# Fitting a nanobody to an XRE family transcriptional regulator

How can a binder cover exposed nonpolar side chains while satisfying the charges and backbone groups beside them? This is the problem posed by a site on a bacterial XRE family transcriptional regulator, where helices and loops mix all three. The structures and effects described here come from computation, not from experiment.

Target sequence: MKKTIPGWDDTRITSSSGNIFVDLGFDEAEAQIMAMRVELMVSIEKHIAAQGWTQAEAAKRLGITQPRVSKLKKGAWDEFSVDMLLTLAARAGLHPELRLAA

Starting nanobody: QLQLVESGGGLVQAGGSMRLSCAASGTISGLLVGWHRQAPGKQRELVARILGGTTKYDDSVKGRFTISRDNTKNTVYLQMNSLKVEDTAVYYCAAYELIVSGGLRVETYWGQGTQVTVSS

Predicted starting complex, target first:
């Protein structure tokens, strides 16, 4: 049975009352961190695809195993910290920056 | 395609205990897994979820229900204690897979449900 979770945005996670992370029991601070992790995962995956890297090539450039690349692509929710994702983004050549919106 | 099968439901007296199991056909490590319930005439609601070592519970079940995971058996459990009549519902296991290749989306896998009936 296919389900679309209410408030889900295919391209972006929001912290509104329709936010999937809130629906799954994350508080507002947790939801912000999960949104950051997801944005980093999406950016790395888009870069891998744009470069035409095979899974083996991505693994070498990211400095992780091929199974870890697969987990990254499948969005293993809790296996990649923000620190690790920033490291992977930097290794991929993405030049990550951290900013606080004021 | 991941398949989920719930078991352990049935009839139980108020104040009693029951453990539900959700057996998955494949690995669940790295997935968010939740127990939902749907009482007659109500919308399906999240009861508890587990992601890695982190758990969260709906306020109505805090202190009474415990969600846990055994990754070697690809199984998630819901231990339900101090059951109340209002806990009567069909309980569903759901697994949520975040897919980032080809754009962001969530694939949701649902079990068929197991009936829990709490009698007074």
């Amino acid at each position: 049975m296919k389900k679309t979770i209410p408030g889900w945005d295919d391209t972006r996670i929001t912290s509104s009352s329709g936010n999937i992370f809130v629906d799954l029991g994350f508080d507002e601070a947790e939801a912000q961190i999960m949104a950051m992790r997801v944005e980093l995962m999406v950016s790395i995956e888009k870069h891998i695809a744009a470069q035409g890297w095979t899974q083996a090539e991505a693994a070498k450039r990211l400095g992780i195993t091929q199974p870890r690349v697969s987990k990254l692509k499948k969005g293993a929710w809790d296996e990649f910290s923000v620190d690790m994702l920033l490291t992977l983004a930097a290794r991929a050549g993405l030049h990550p920056e951290l900013r606080l919106a004021a | 395609q991941l398949q989920l099968v719930e078991s352990g439901g049935g009839l139980v007296q108020a104040g009693g205990s029951m453990r539900l199991s959700c057996a998955a056909s494949g690995t669940i490590s790295g997935l968010l897994v939740g127990w939902h319930r749907q009482a007659p005439g109500k919308q399906r609601e999240l009861v508890a979820r587990i992601l890695g070592g982190t758990t969260k519970y709906d306020d109505s079940v805090k202190g009474r229900f415990t969600i846990s995971r055994d990754n070697t058996k690809n199984t998630v459990y819901l231990q339900m204690n101090s059951l109340k009549v209002e806990d009567t519902a069909v309980y569903y296991c759901a697994a949520y897979e975040l897919i980032v290749s080809g754009g962001l989306r969530v694939e949701t896998y649902w079990g068929q449900g197991t009936q829990v009936t709490v009698s007074s």

Residues belong to the binder unless marked as the target's. At the outset, L32, L51 and L98, from the binding loops CDR1, CDR2 and CDR3 respectively, gather around target W77, while CDR3 also reaches the helix bearing target V38 and V42. Each mutant is compared with its parent, the best design so far.

## R49W/G52A/V100Y/R105Y

R49 and the V100 backbone hydrogen-bond to the target backbone at L24 and K73 respectively. The G52 backbone bonds to target D78, and R105 has no steady partner. The interface after these replacements is plausibly less stable. No reliable pose emerges, but the larger side chains may crowd those bonds.

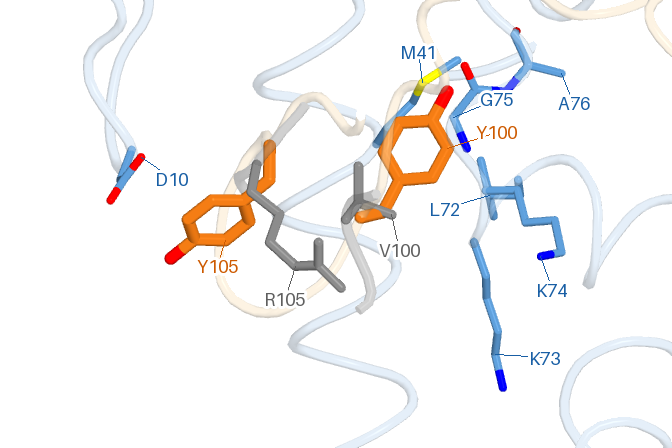
V100Y and R105Y overlaid on the parent's pose near target M41 and K73, with old side chains gray, new ones orange and target residues blue. Here and below, any dashes link polar atoms that lie close in one sampled model; the discussion ignores those that don't recur across predictions.

## E97H/L98W/S101Y/R105E

In CDR3, E97 forms a salt bridge with target K74, L98 lies against target G75 and W77, S101 meets target E45, and R105 is free. This mutant is thought to be less able to bind. Its placement is uncertain, though removing the charge of E97 could contribute.

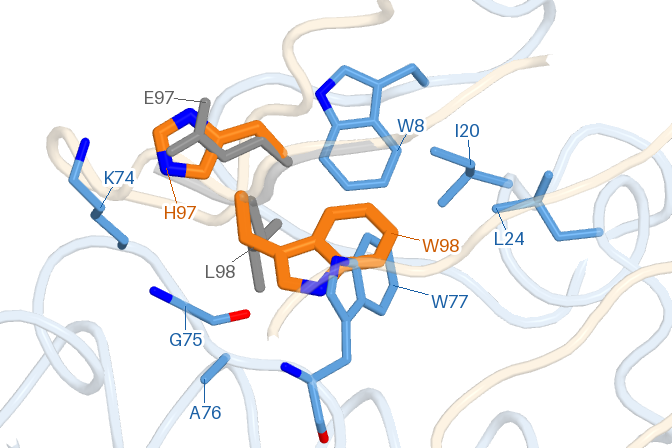
L98W and E97H overlaid on the parent's pose near target K74 and W77.

## R49F/L51S/E97I/L98I

R49 and L51 rest on target F26, L51 and L98 on target W77, and E97 pairs with target K74. The model suggests that the replacements leave affinity lower than before. The new contacts are unresolved; lost nonpolar surface and lost polar partners are both possible causes.

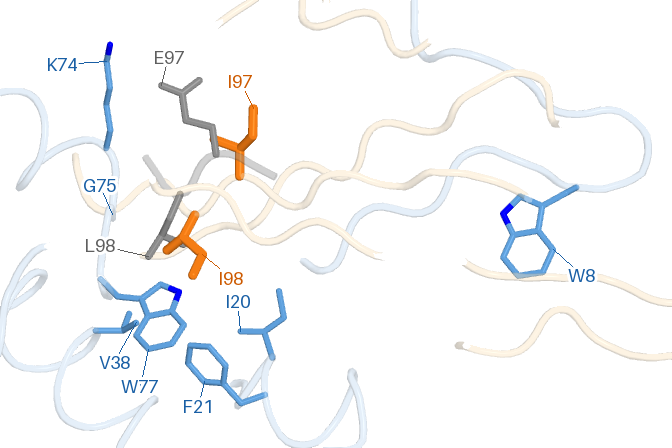
L98I and E97I near target K74, G75 and W77.

## S29K/G30S/L31Y/V106W

S29 and L31 graze target E79 and W77 respectively, G30 shares a backbone hydrogen bond with target W77, and V106 touches target I20. These replacements are expected to weaken the complex. Tryptophan may be too bulky at 106, but no dependable structure shows this.

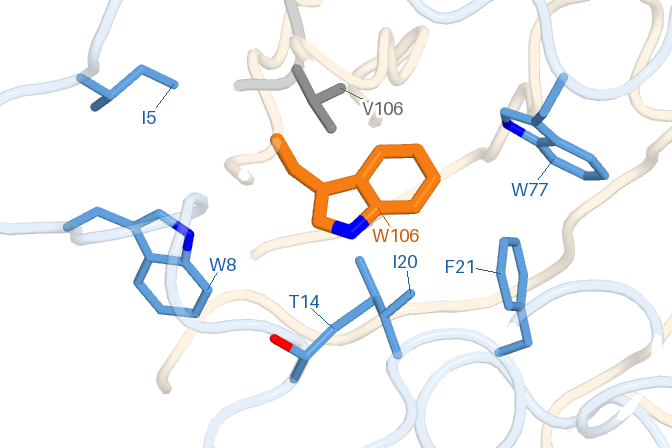
V106W near target I20, F21 and W77.

## R49W/V100Q/R105E/V106L

R49 contacts target L24 and F26, V100 target V42, E45 and K73, and V106 target I20; R105 is unengaged. According to the prediction, this mutant is worse at holding the target. Its geometry is unclear, although a polar glutamine may suit target V42 less well than valine does.

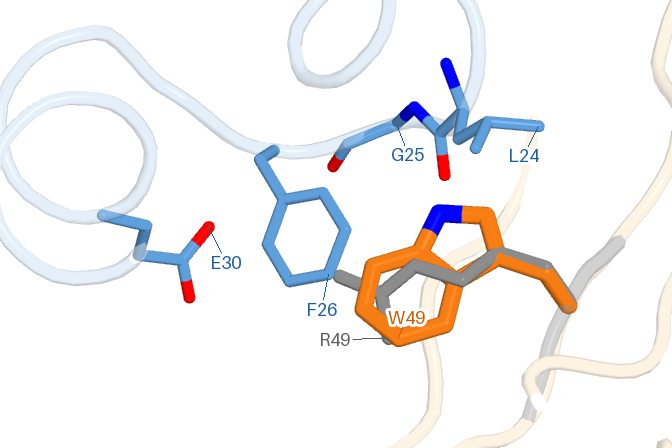
R49W overlaid on the parent's pose near target L24 and F26.

## S101G/L104N

S101 sits against target E45, and L104 covers target V38 and V42. The resulting interface is plausibly less stable. The binder cannot be placed reliably, but an amide is probably a poor substitute for leucine against valines, and glycine may loosen the loop.

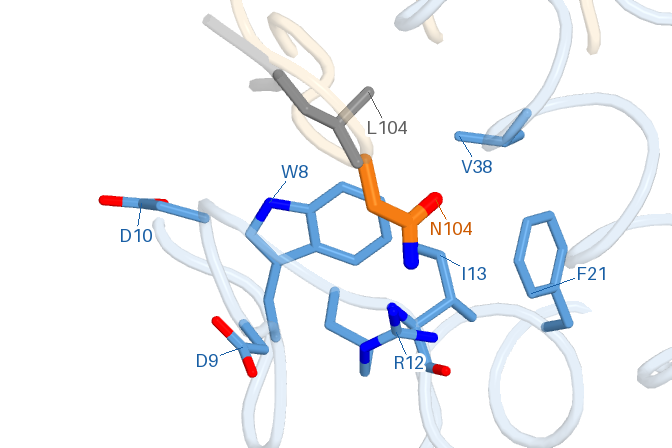
L104N overlaid on the parent's pose near target F21 and V38.

## S29G/E97L/L98S/V106G

S29 is peripheral, whereas E97, L98 and V106 engage target K74, W77 and I20 respectively. The replacements are thought to leave the binder far less able to bind. No convincing pose is found; stripping nonpolar bulk and a salt bridge from CDR3 together is a likely cause.

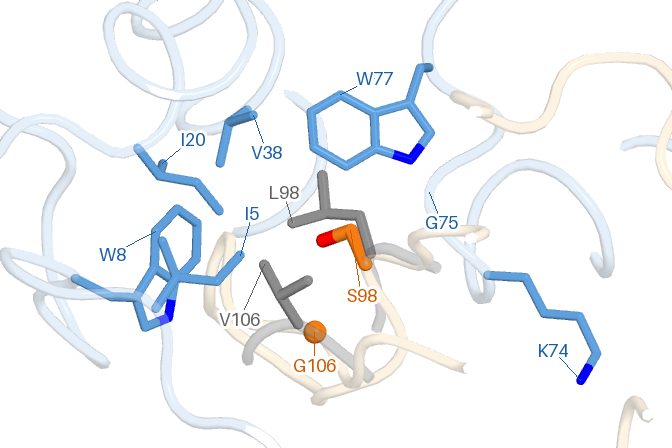
L98S and V106G overlaid on the parent's pose near target I20 and W77.

## L32H/R49N/G53E/E97D

L32 nestles among target L24, F26 and W77. R49 bonds to target L24, E97 pairs with target K74, and G53 has no regular contact. The model suggests that affinity falls. With the pose unsettled, one can only infer that histidine is too polar or that the shortened side chains miss their partners.

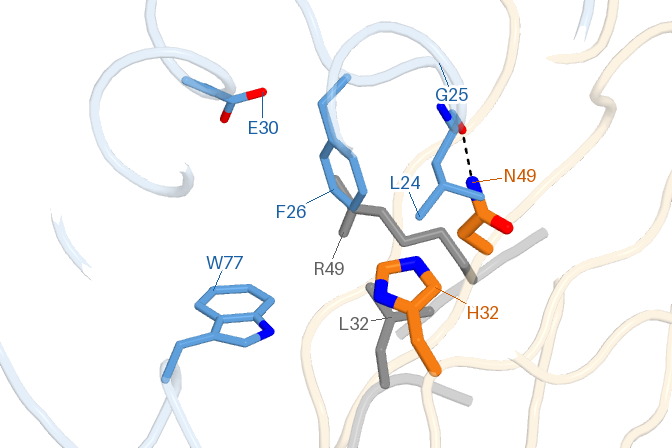
R49N and L32H near target L24, F26 and W77.

## S29T/L31D

In CDR1, S29 only brushes target E79, and L31 target W77. The pair is expected to weaken the complex. Such light contacts do not explain the result, and the mutant has no trustworthy pose.

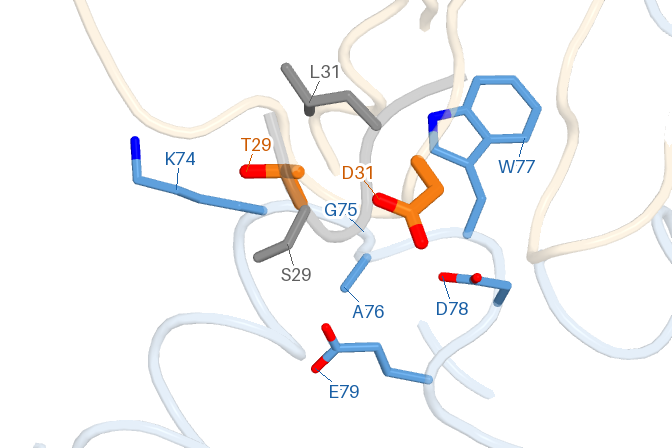
S29T and L31D overlaid on the parent's pose near target W77, D78 and E79.

## L31Y/G103S/R105Y/T108A

L31 grazes target W77, while G103, R105 and T108 in CDR3 make no lasting contact. According to the prediction, the replacements make the binder better at holding the target, and this mutant becomes the parent.

Y105 now lies against target R12; the other new residues touch only lightly. The pose shifts, bringing V100 onto target M41 and L104 onto target F21, and the G102 backbone bonds to target E45. In exchange, G30 loses its bond to target W77, L32 leaves target L24, and R49 leaves target F26. Better seating of CDR3 may explain the gain, which cannot be assigned to one replacement.

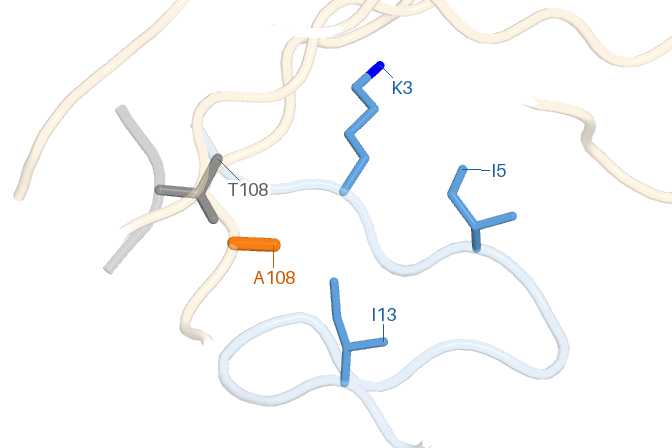
T108A near target K3, I5 and I13.

## L51P/L98Q

Both leucines lean on target W77, and L51 also on target F26. The interface after their replacement is plausibly far less stable. The arrangement is uncertain, but proline may distort CDR2, while glutamine brings a polar group to an aromatic patch.

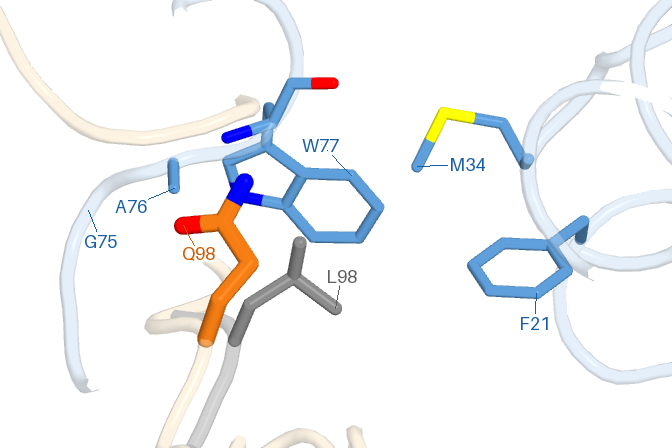
L98Q overlaid on the parent's pose near target M34 and W77.

## G30V/Y96I/E107D/A108N

Y96 contacts target L24 and W77 and hydrogen-bonds to the latter through its backbone. E107 touches target T11 and pairs with target R12; G30 and A108 are marginal. This mutant is thought to be less able to bind.

I96 meets target W8 instead, D107 disengages, and V30 and N108 remain marginal. The E97 salt bridge also disappears, as do the contacts of L104 with target F21 and V106 with target W77, suggesting a general loosening of CDR3.

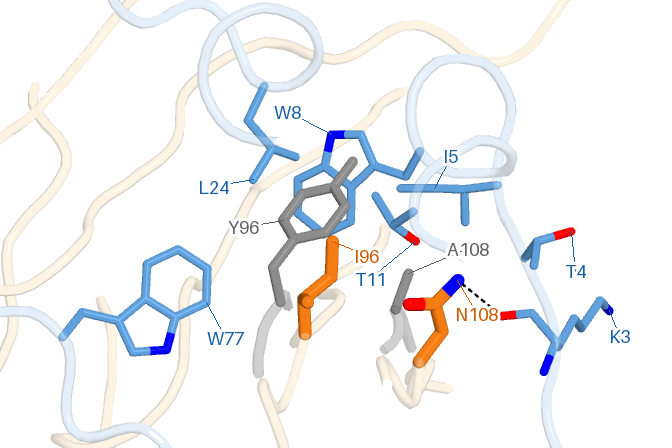
A108N and Y96I near target W8, T11, L24 and W77.

## L104W/Y105R

L104 rests on target F21 and V38, and Y105 on target R12. The model suggests that these replacements leave affinity far higher than before, so both are carried forward in a new parent.

W104 spans target I20, F21, V38 and V42, while the restored R105 has no steady contact. L32, L51 and L98 gain packing against target L24, D78 and V38 respectively. The broad indole ring probably fills this nonpolar patch better than leucine, although neither replacement is tested alone.

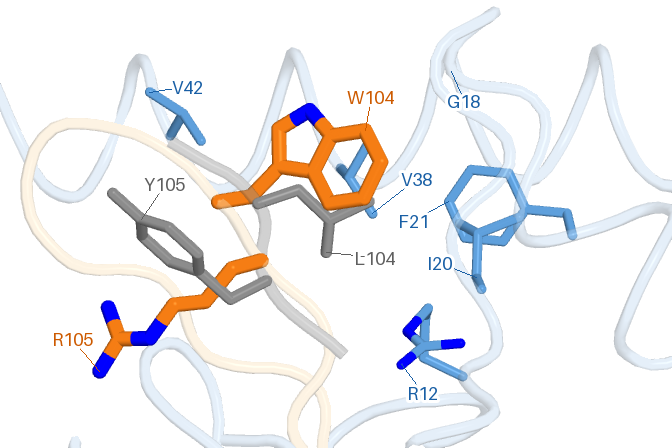
L104W and Y105R near target R12, I20, F21, V38 and V42.

## V100K/S101H/G102D/S103V

V100 lies among target M41, V42, E45 and K73, and the G102 backbone bonds to target E45. Both serines merely skim the target. The replacements are expected to weaken the complex greatly. No pose is secure, but lysine may bury a charge, and losing glycine may strain the loop.

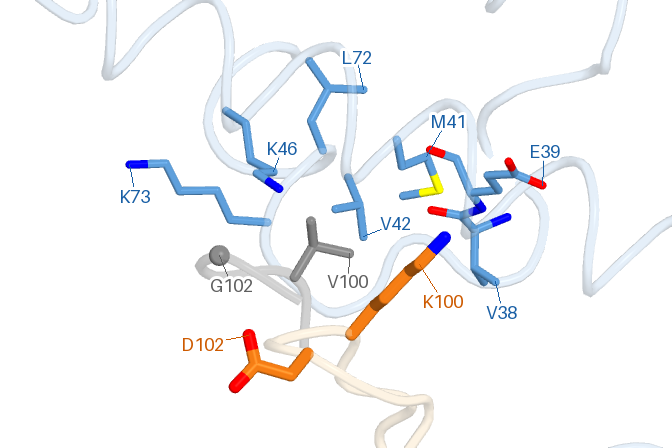
V100K and G102D overlaid on the parent's pose near target M41, V42 and K73.

## L98F/S103N

L98 contacts target V38 and W77 and shares a backbone hydrogen bond with target G75; S103 brushes target V42. According to the prediction, this mutant is far worse at holding the target.

F98 keeps the same neighbors without the hydrogen bond, and N103 loses touch. The E97 salt bridge, the G102 bond and the contact of W104 with target I20 also vanish. The rigid ring may displace CDR3, though N103 could share responsibility.

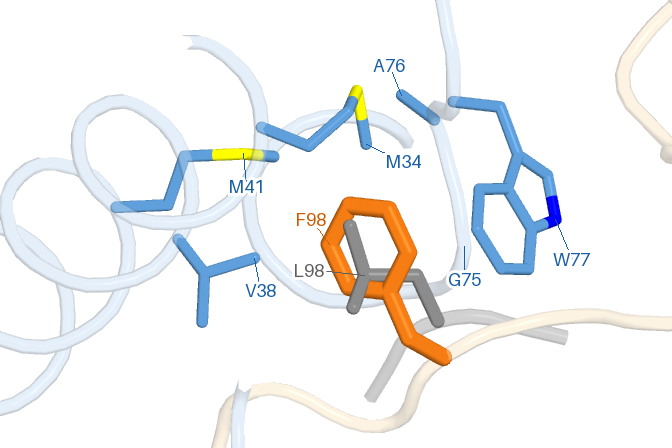
L98F near target V38, G75 and W77.

## L32E/G102P

L32 sits among target L24, F26 and W77, and the G102 backbone bonds to target E45. The new interface is plausibly far less stable. Without a reliable structure, chemistry suggests two causes: burying glutamate is costly, and proline has no backbone NH to donate.

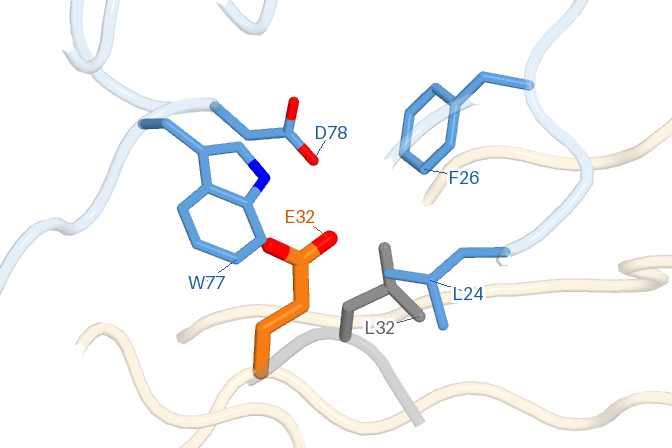
L32E near target L24, F26 and W77.

## G52N/I99L

G52 in CDR2 grazes target D78, and I99 in CDR3 lies along target K74. This mutant is thought to be about as able to bind as the parent, which is retained. N52 hydrogen-bonds to target D78, while L99 only skims target K73 and K74, so a small gain may offset a small loss.

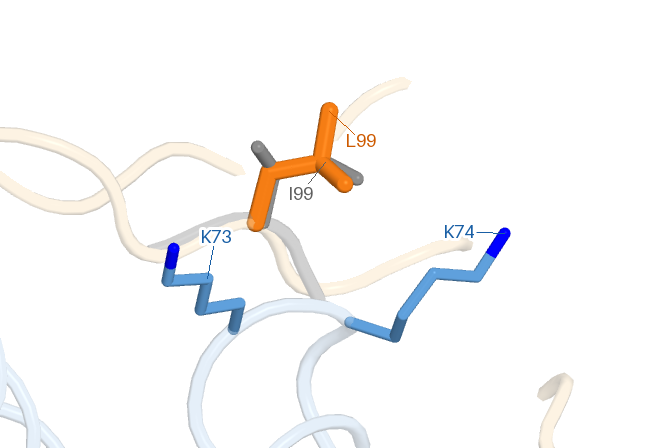
I99L near target K73 and K74.

## L32E/Y96Q/W104G/A108T

L32 and Y96 engage target L24 and W77, W104 covers the patch around target F21 and V38, and A108 brushes target M1. The model suggests that affinity ends up far lower. The new contacts cannot be established, but removing so much nonpolar surface is a likely reason.

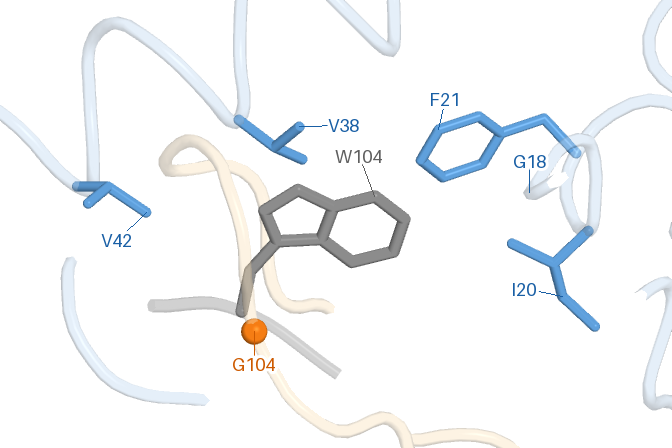
W104G overlaid on the parent's pose near target I20, F21, V38 and V42.

## G30E/R49G

G30 lightly touches target G75 and W77, and R49 bonds to the backbone of target L24. The pair is expected to weaken the complex greatly.

The pose shifts, with the binder's new glutamate against target A76 and close to target E79, and G49 out of contact. G52 and K56 gain interactions, but L51 leaves target F26, and the Y96 hydrogen bond and E97 salt bridge break. Charge repulsion and loss of the arginine anchor may both contribute.

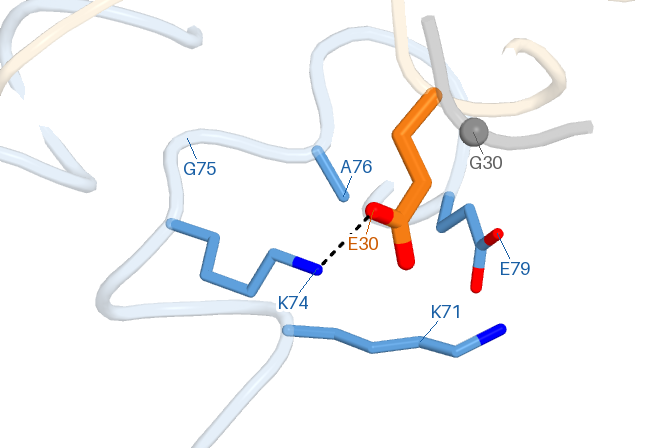
G30E near target A76 and E79.

## L31Y/G103S/L104W/T108A in the whole complex

The best design comes from L31Y/G103S/R105Y/T108A followed by L104W/Y105R, which returns position 105 to arginine. It is predicted to bind far better than the starting nanobody, with moderate confidence in the modelled interface.

Final sequence: QLQLVESGGGLVQAGGSMRLSCAASGTISGYLVGWHRQAPGKQRELVARILGGTTKYDDSVKGRFTISRDNTKNTVYLQMNSLKVEDTAVYYCAAYELIVSGSWRVEAYWGQGTQVTVSS

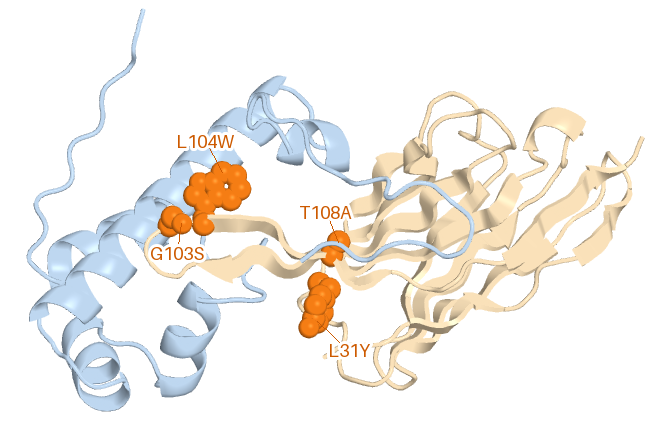
The final complex, with the target pale blue, the binder pale orange and side chains that differ from the start as orange spheres.

## What this target wants from a binder

The predictions favor nonpolar cover for two patches. Leucines at 32, 51 and 98 surround target W77, with Y96 against target L24. Tryptophan at 104 spans target I20, F21, V38 and V42, flanked by compact valines at 100 and 106.

Around these, the favored design keeps salt bridges from E97 to target K74 and K56 to target E30, the hydrogen bond from R49 to target L24, and backbone hydrogen bonds at 96, 98, 100 and 102.

The predictions argue against polar or charged replacements in the nonpolar patches, aromatic rings at 98, an acid at 30, and the loss of R49, E97 or G102. Because every mutant combines replacements, each of these preferences remains an inference.